# Minibinder design against a Knr4/Smi1-like protein

The target is a Knr4/Smi1-like domain-containing protein from Deinococcus ruber.

Target sequence: MSVLDSLYSDLSPTTEYYRNGVDPGNEITREVLEALNDFSIVPADFMALFILFGNIAFTSKTYGFTFSLRSPIESHEFYFGDERSDILPDMFPMTTGVSPSTLWYGDIDQTRGVYIAHDSSSWPSMMKYVAPSLFKILFEGIGLEIVSKY

Starting binder: NEEELKELIEEAIELAKEYGDDSPSIENLEELLQDEPGDQRISRAIAILTQLLKNNKNDPELKEKILRILRKLFEFL

Structure prediction before any mutation:
């Protein structure tokens, strides 16, 4: 897969985003693995990006919005610690910083993919489909207009 | 194919022992040989191998061996 070769070789997700910051990525710690164990779904592309990019912020060149990845510990607190798991089953919150919104990975109405919702209204009916995967967003620019209008 | 997945994880363990001396990563890979949930298990393997690759970026032969395994793991998804 050419996307994987690009990701692991030169670490340049796409020319569509400005990368804000210098970050050597993150480590897989025992605490990270323990946080992941509580999730029923963990996106593999998110994990690769978390390790390689970590706290780097991505700013869309075309639309100007910015996001970065949550650590799995932060994802756990956001989903379980704030009780979002009671109203939004089987989803994984991947990002922070898209205005007061989060990109989630999961399945709504039998469609698996990335969804966006405001942090204050994380009900299934408030989720908007963005793209099939985080790789599609970062490497192919899929869903950028949808994120920009949210 | 569960058997192919287990073979990939076993190969990853052998690479980690040979080129990396990261006991927590080896222990976590060995736990994945048990019957764990599917996609979560694959995602954890990808994470651990990504870390191993990152920590050995100055070894092109090891990187290519790890990348071969990673490509196959992503195909399970």
């Amino acid at each position: 897969m050419s996307v994987l070769d690009s990701l692991y070789s030169d670490l340049s997700p796409t020319t569509e985003y400005y990368r804000n910051g210098v970050d050597p990525g993150n480590e897989i710690t025992r605490e990270v693995l323990e946080a992941l164990n509580d999730f029923s779904i963990v996106p593999a592309d998110f994990m690769a990006l978390f390790i390689l990019f970590g706290n780097i912020a991505f700013t869309s060149k075309t639309y100007g919005f910015t996001f970065s990845l949550r650590s799995p510990i932060e994802s756990h607190e956001f989903y379980f610690g704030d009780e979002r798991s009671d109203i939004l089953p089987d989803m994984f919150p991947m990002t922070t910083g898209v205005s007061p919104s989060t990109l989630w990975y999961g399945d709504i109405d039998q469609t698996r993919g990335v969804y966006i919702a405001h942090d204050s209204s994380s009900w299934p009916s408030m989720m908007k489909y963005v793209a099939p995967s985080l790789f599609k967003i970062l490497f192919e620019g899929i869903g950028l207009e949808i994120v920009s209008k949210y | 194919n569960e058997e192919e997945l287990k073979e990939l994880i076993e190969e990853a363990i052998e690479l980690a022992k040979e080129y990396g001396d990261d006991s927590p990563s080896i222990e976590n890979l060995e736990e994945l040989l048990q019957d764990e949930p599917g996609d979560q298990r694959i995602s954890r393997a990808i994470a651990i191998l990504t870390q191993l690759l990152k920590n050995n970026k100055n070894d092109p032969e090891l990187k290519e061996k790890i990348l071969r395994i990673l490509r196959k793991l992503f195909e399970f998804l």

All structures here are models, and every effect on binding is predicted from them rather than measured.

## Trial 1: Phe74→Asp

Phe74→Asp is predicted to bind worse than the parent (the best design so far, here the starting one), and is dropped. From binder helix 4, Phe74 rests against target Leu4, Ala44, Asp45 and Phe135. Aspartate keeps only Leu4, which binder Ile46 now also touches. The cost probably comes from replacing a hydrophobic ring with a negative charge near target Asp45.

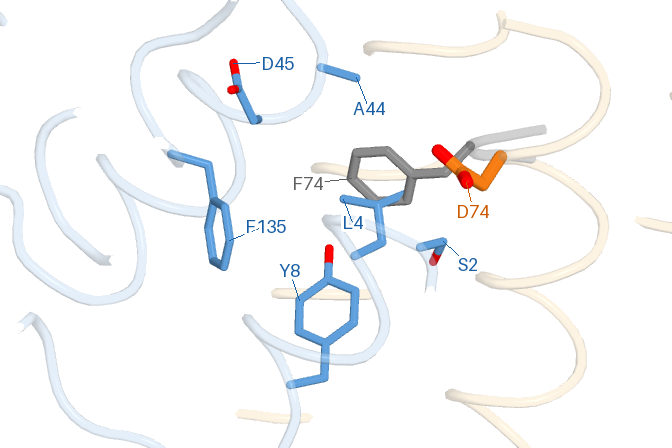
Phe74→Asp near target Leu4, Ala44, Asp45 and Phe135, with the old side chain gray, the new one orange and target residues blue. Only one of the repeated predictions is pictured each time, with dashes for its possible hydrogen bonds; the description keeps to bonds found in a majority of the models.

## Trial 2: Thr50→Leu/Gln51→Gly

The calculation strongly disfavors Thr50→Leu/Gln51→Gly, and no reliable binding pose emerges. In the parent's helix 3, Thr50 hydrogen-bonds to target Tyr8 and packs against Tyr8, Ile51 and Leu52. Binder Gln51 lies against target Glu27 and Ile28, bonding to the latter's backbone. Leucine lacks threonine's hydroxyl, while glycine removes a side chain and tends to loosen helices. Either could be responsible.

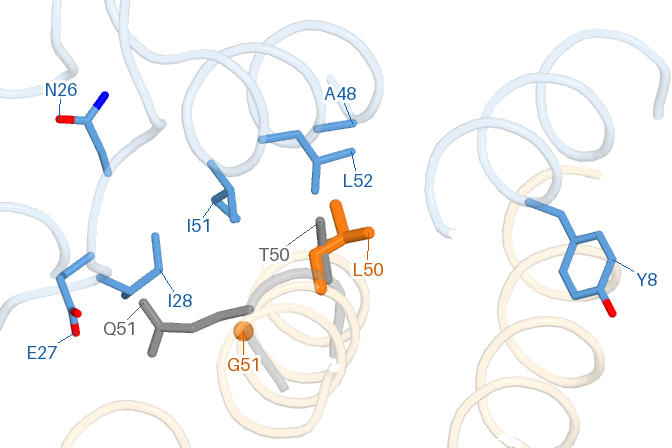
Thr50→Leu/Gln51→Gly with target Tyr8, Glu27, Ile28, Ile51 and Leu52.

## Trial 3: Leu67→Val

Leu67→Val is expected to reduce affinity, so leucine stays. Leu67, on binder helix 4, is one of the side chains surrounding target Tyr8. Valine makes no consistent contact with the target, apparently being too short to reach the ring. New packing between binder Arg71 and target Leu4 does not make up the difference.

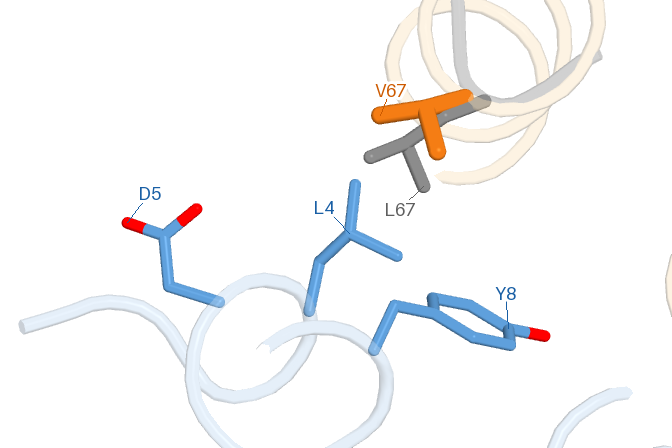
Leu67→Val beside target Leu4, Asp5 and Tyr8.

## Trial 4: Ser43→Asn

Ser43→Asn is predicted to be deleterious and is set aside. Ser43, on binder helix 3, packs against target Val42 and Ala44 and hydrogen-bonds to both backbones. Asparagine retains only the bond to Val42 and the packing on Ala44, suggesting that its longer amide fits this stretch less well. Binder Glu27 gains a salt bridge to target Arg30, and binder Arg44 reaches target Leu33, without offsetting the loss.

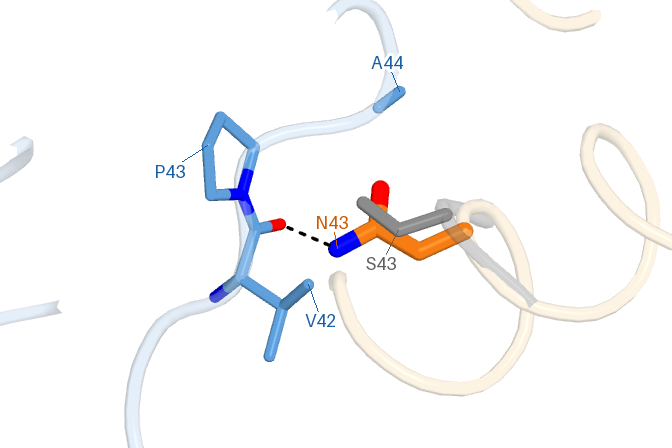
Ser43→Asn next to target Val42, Pro43 and Ala44.

## Trial 5: Ser43→Thr

Ser43→Thr is favored by the calculation and becomes the new parent. Threonine keeps a hydroxyl, the bond to the target's Val42 backbone, and the packing on Val42 and Ala44. The backbone bond to Ala44 is absent in this model, but the side chain now reaches target Met47. The added methyl group probably fills nonpolar space while preserving the short polar reach that asparagine lacks.

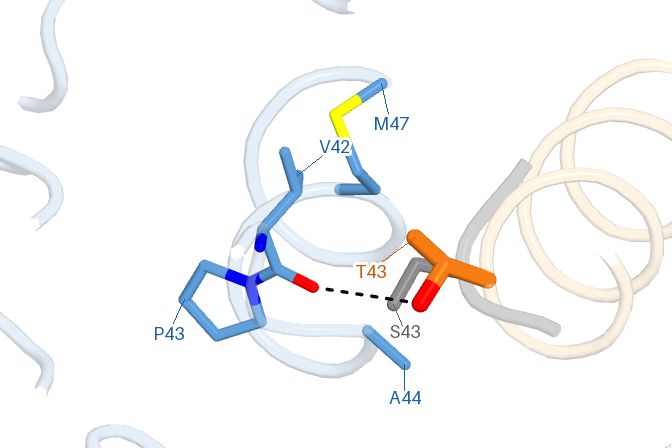
Ser43→Thr with target Val42, Ala44 and Met47.

## Trial 6: Arg44→Ala/Lys54→Gln

Arg44→Ala/Lys54→Gln is predicted to bind worse, and the Thr43 parent stands. Both positions are on binder helix 3. Arg44 hydrogen-bonds to target Asn37, which alanine cannot do. Lys54 bonds to the backbones of target Pro24, Asn26 and Ile51 and packs against Ile51 and Leu52; glutamine keeps only the Pro24 bond. A lysine's charged tip can serve several carbonyl oxygens at once, so both losses are plausible causes.

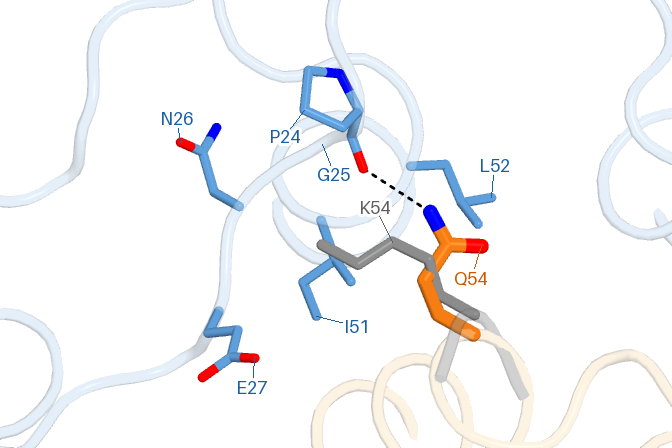
Lys54→Gln among target Pro24, Asn26, Ile51 and Leu52.

## Trial 7: Gln51→Pro/Lys54→Tyr

A large drop in affinity is predicted for Gln51→Pro/Lys54→Tyr, which cannot be placed on the target with confidence. The pair removes the side chains that hydrogen-bond to the target's Pro24–Ile28 loop. Proline is also likely to distort binder helix 3, and a rigid tyrosine ring is a poor stand-in for lysine's flexible amine. Their separate contributions are unknown.

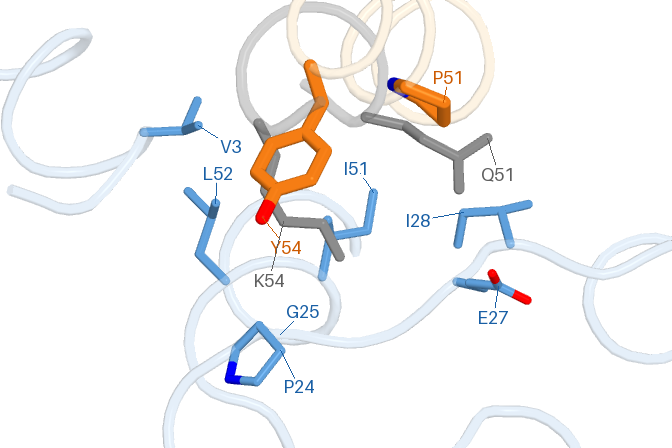
Gln51→Pro/Lys54→Tyr by target Pro24, Glu27, Ile28 and Ile51.

## Trial 8: Ile46→Glu/Gln51→Glu

Ile46→Glu/Gln51→Glu is predicted to be strongly deleterious, again leaving no dependable pose. In the parent, Ile46 on helix 3 packs against target Ala44, close to Asp45, while Gln51 lies against target Glu27. Each substitution therefore brings a negative charge toward an acidic neighbor. Repulsion and the cost of burying a carboxylate are reasonable explanations, though neither position is tested alone.

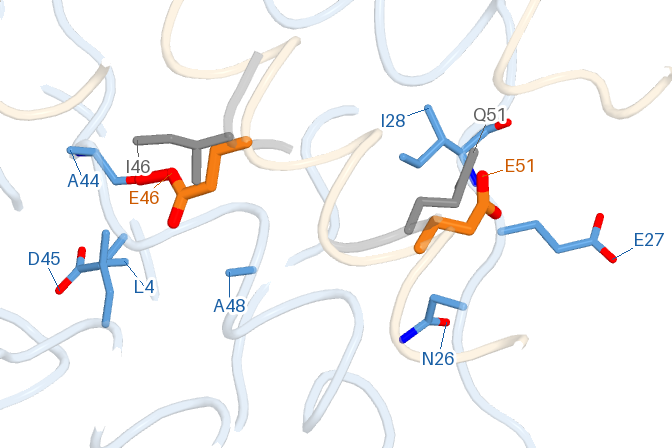
Ile46→Glu/Gln51→Glu with target Glu27, Ile28, Ala44 and Asp45.

## Trial 9: Ala47→Met/Phe74→Val

Ala47→Met/Phe74→Val is predicted to be neutral and is not adopted. On binder helix 3, Ala47 touches only target Met47, whereas methionine also reaches target Ile28, Leu36 and Ile51. At binder position 74, valine keeps target Leu4 but loses Phe135, and binder Leu77 picks up target Ala44. A gain in hydrophobic packing at one site may cancel a loss at the other, although both substitutions could simply be tolerated.

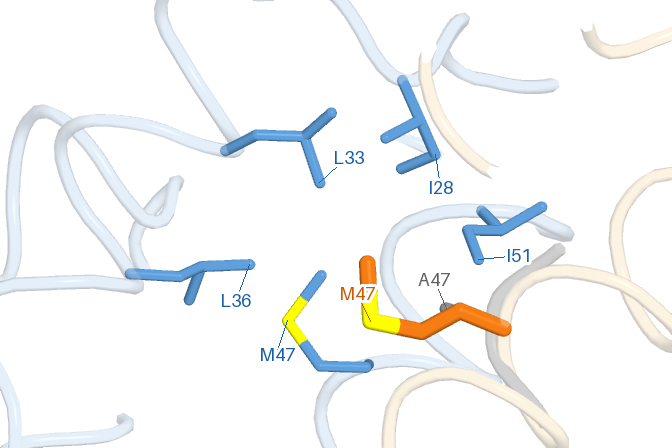
Ala47→Met facing target Ile28, Leu36, Met47 and Ile51.

## Trial 10: Glu27→Ile/Ala47→Ser

The calculation shows no clear preference between Glu27→Ile/Ala47→Ser and the parent, which is retained. Glu27, on binder helix 2, only grazes target Arg30, and isoleucine makes no lasting contact there. Serine at binder position 47 rests on target Met47 as alanine does. Little changes at the interface, consistent with a peripheral first position and a swap between small residues at the second.

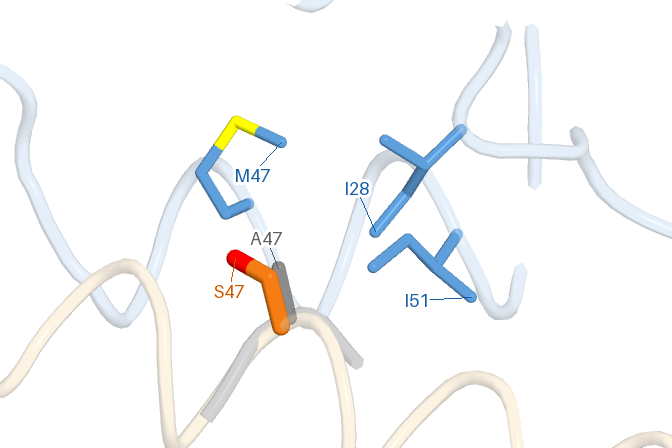
Ala47→Ser near target Ile28, Met47 and Ile51.

## Trial 11: Leu70→Phe

Leu70→Phe is expected to reduce affinity sharply and is discarded. On binder helix 4, both leucine and phenylalanine pack against target Tyr8, so the contacts do not explain the result. The larger, flatter ring may crowd Tyr8 or disturb the binder's own helix packing.

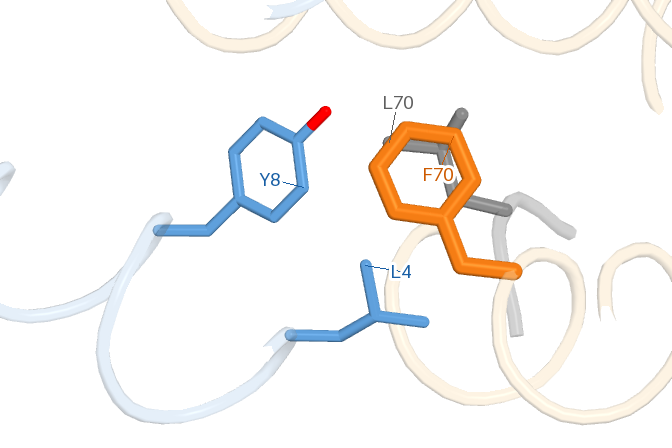
Leu70→Phe beside target Leu4 and Tyr8.

## Trial 12: Ala47→Tyr/Thr50→Tyr

Ala47→Tyr/Thr50→Tyr is predicted to bind far worse, and the binder adopts a different pose. Binder Tyr47 leaves target Met47 to lie against Glu27, Ile28 and Ile51, hydrogen-bonding to Glu27. Binder Tyr50 loses threonine's bond to target Tyr8 and its packing on Tyr8, Ala48 and Ile51; it keeps Leu52, touches Leu4 and bonds to the Pro24 backbone. Together the rings seem too bulky for the original fit, and their new contacts do not compensate.

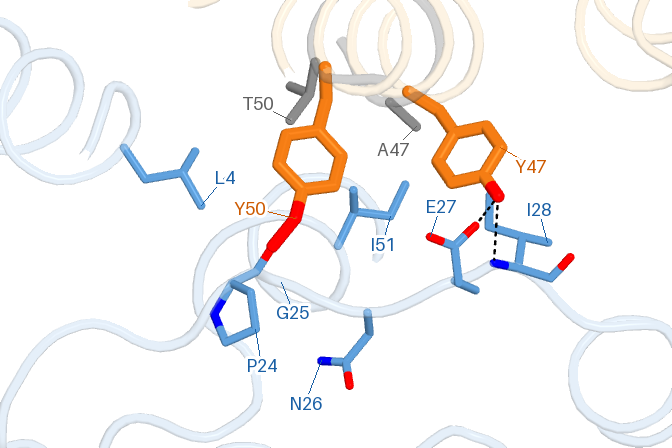
Ala47→Tyr/Thr50→Tyr with target Leu4, Pro24, Glu27, Ile28 and Ile51, the old binder superimposed on the new pose.

## Trial 13: Ser25→Pro

Ser25→Pro leaves predicted affinity essentially unchanged and is not carried forward. Binder Ser25 makes only glancing contact with target Ile28 and Leu33, while proline packs against Ile28. The position lies near the start of helix 2, where proline is usually easier to accommodate than in mid-helix, which may explain the tolerance.

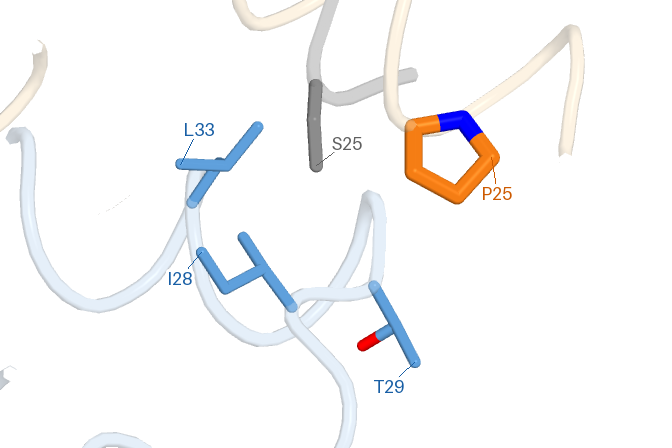
Ser25→Pro next to target Ile28, Thr29 and Leu33.

## Trial 14: Asn55→Arg

Asn55→Arg is predicted to be neutral, so the parent keeps asparagine. Toward the end of binder helix 3, Asn55 just brushes target Glu27, and arginine turns that encounter into a salt bridge. Ion pairs at the edge of an interface compete with water and restrain long side chains, a possible reason this one brings no computed gain.

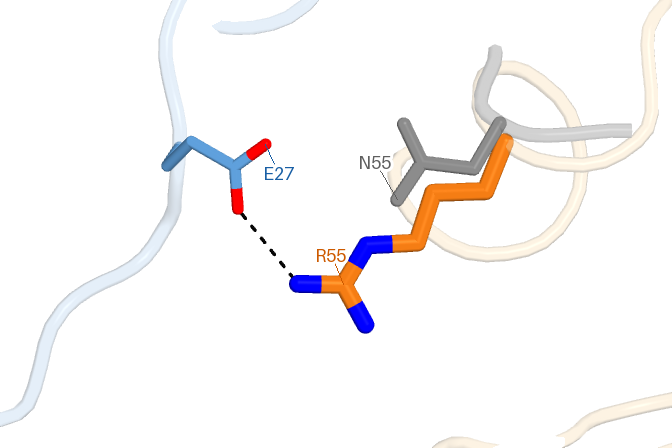
Asn55→Arg and target Glu27.

## Trial 15: Glu27→Pro

Glu27→Pro is expected to bind about as well as the parent and does not replace it. Proline gives up the marginal contact of binder Glu27 with target Arg30. Elsewhere, binder Pro24 packs against target Leu33, and binder Asp39 forms a salt bridge with target Arg112. As with isoleucine in trial 10, the result suggests that binder position 27 contributes little.

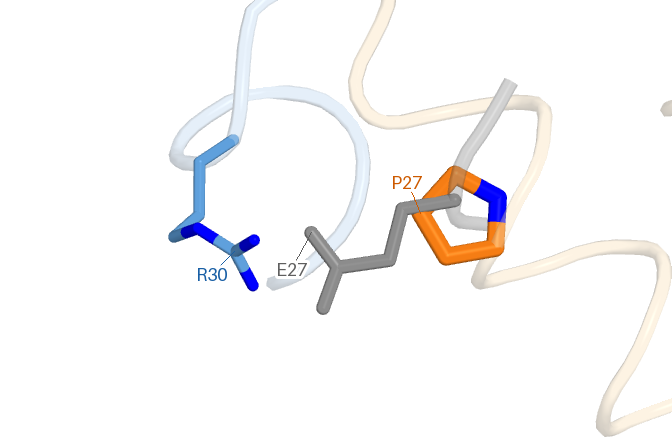
Glu27→Pro near target Arg30.

## Trial 16: Thr43→Leu/Leu70→Phe

Thr43→Leu/Leu70→Phe is strongly disfavored by the calculation, with no trustworthy pose. Leucine lacks the hydroxyl that binder Thr43 offers the target's Val42 backbone, and it adds bulk beside target Ala44 and Met47. However, Phe70 alone carries a large predicted penalty in trial 11, so this result says little about leucine at position 43.

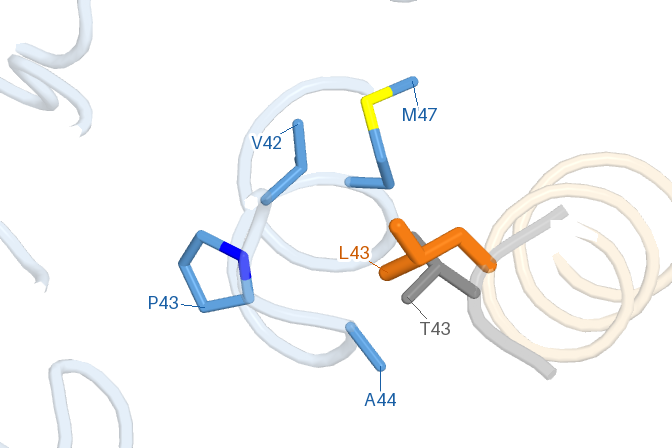
Thr43→Leu with target Val42, Ala44 and Met47.

## Trial 17: Lys54→Pro

The prediction for Lys54→Pro is a large loss of affinity, and lysine stays. Proline holds no stable contact with the target, giving up the backbone bonds to Pro24, Asn26 and Ile51 and the packing on Ile51 and Leu52. This isolates position 54 and agrees with trials 6 and 7, although disruption of binder helix 3 may add to the cost of losing the amine.

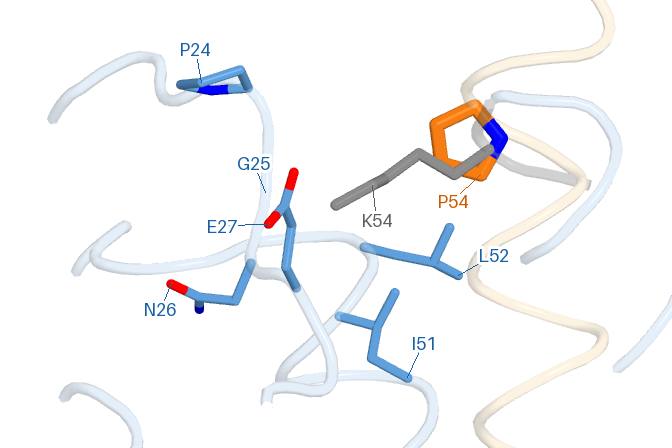
Lys54→Pro among target Pro24, Asn26, Ile51 and Leu52.

## Trial 18: Ile46→Val/Gln51→Leu

Ile46→Val/Gln51→Leu is expected to enhance affinity, and both substitutions are kept. Valine preserves the packing on target Ala44. Binder Leu51 trades glutamine's contacts with target Glu27 and Ile28 for hydrophobic packing on target Ile51. Binder Ser25 now hydrogen-bonds to target Glu27 and the Ile28 backbone and rests against Ile28. Meanwhile, binder Ala47 loses its packing on target Met47, and binder Lys54 its packing on target Ile51.

The interface appears to resettle, with Ser25 taking over glutamine's polar role. Neither substitution can be credited alone.

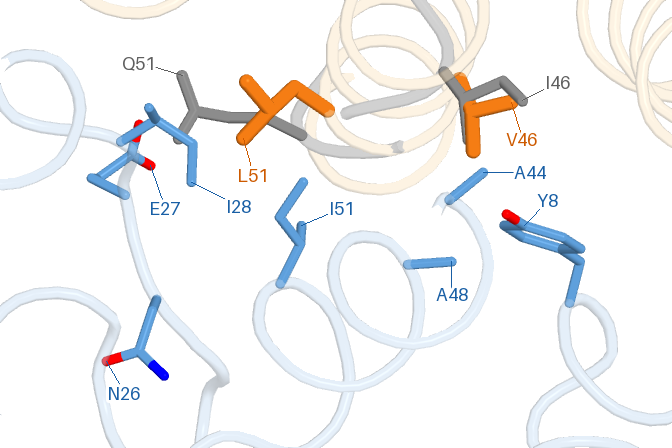
Ile46→Val/Gln51→Leu with target Glu27, Ile28, Ala44 and Ile51.

## The best design

The best design comes from trial 18 and carries Ser43→Thr/Ile46→Val/Gln51→Leu. It is predicted to bind far better than the starting binder, with a confidently modeled interface.

Final binder: NEEELKELIEEAIELAKEYGDDSPSIENLEELLQDEPGDQRITRAVAILTLLLKNNKNDPELKEKILRILRKLFEFL

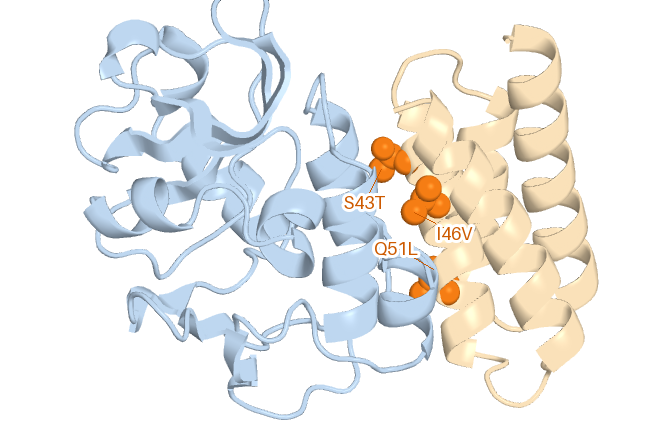
The final complex, with the target pale blue, the binder pale orange and the side chains that differ from the start as orange spheres.

## What the target wants

The predictions favor close-fitting side chains around target Tyr8. Binder Thr50 hydrogen-bonds to it, and Leu53, Leu67 and Leu70 pack against it; shortening Leu67 or enlarging Leu70 is disfavored. Nearby, binder Phe74 covers target Leu4 and Phe135, and binder Arg71 pairs with target Asp5.

The target's exposed backbone appears to want well-placed hydrogen-bond donors. Threonine is the best residue tried at binder position 43, where in the final model it bonds to target Val42 and Ala44 and packs on Met47. Binder Lys54 and Ser25 engage the Pro24–Ile28 loop. Binder Gln40 bonds to the backbone of target Leu36 and Phe39, and binder Arg44 to target Asn37, though neither is tested alone.

Between these sites, the predictions favor binder Val46 and Leu51 as a pair, facing target Ala44 and Ile51. They argue against acidic residues at binder position 74 or at 46 and 51 together, paired tyrosines at 47 and 50, and proline or glycine in the binding stretch of helix 3, with much of this evidence coming from double substitutions. Binder positions 27 and 55 tolerate the changes tried but offer no predicted gain, even with an added salt bridge.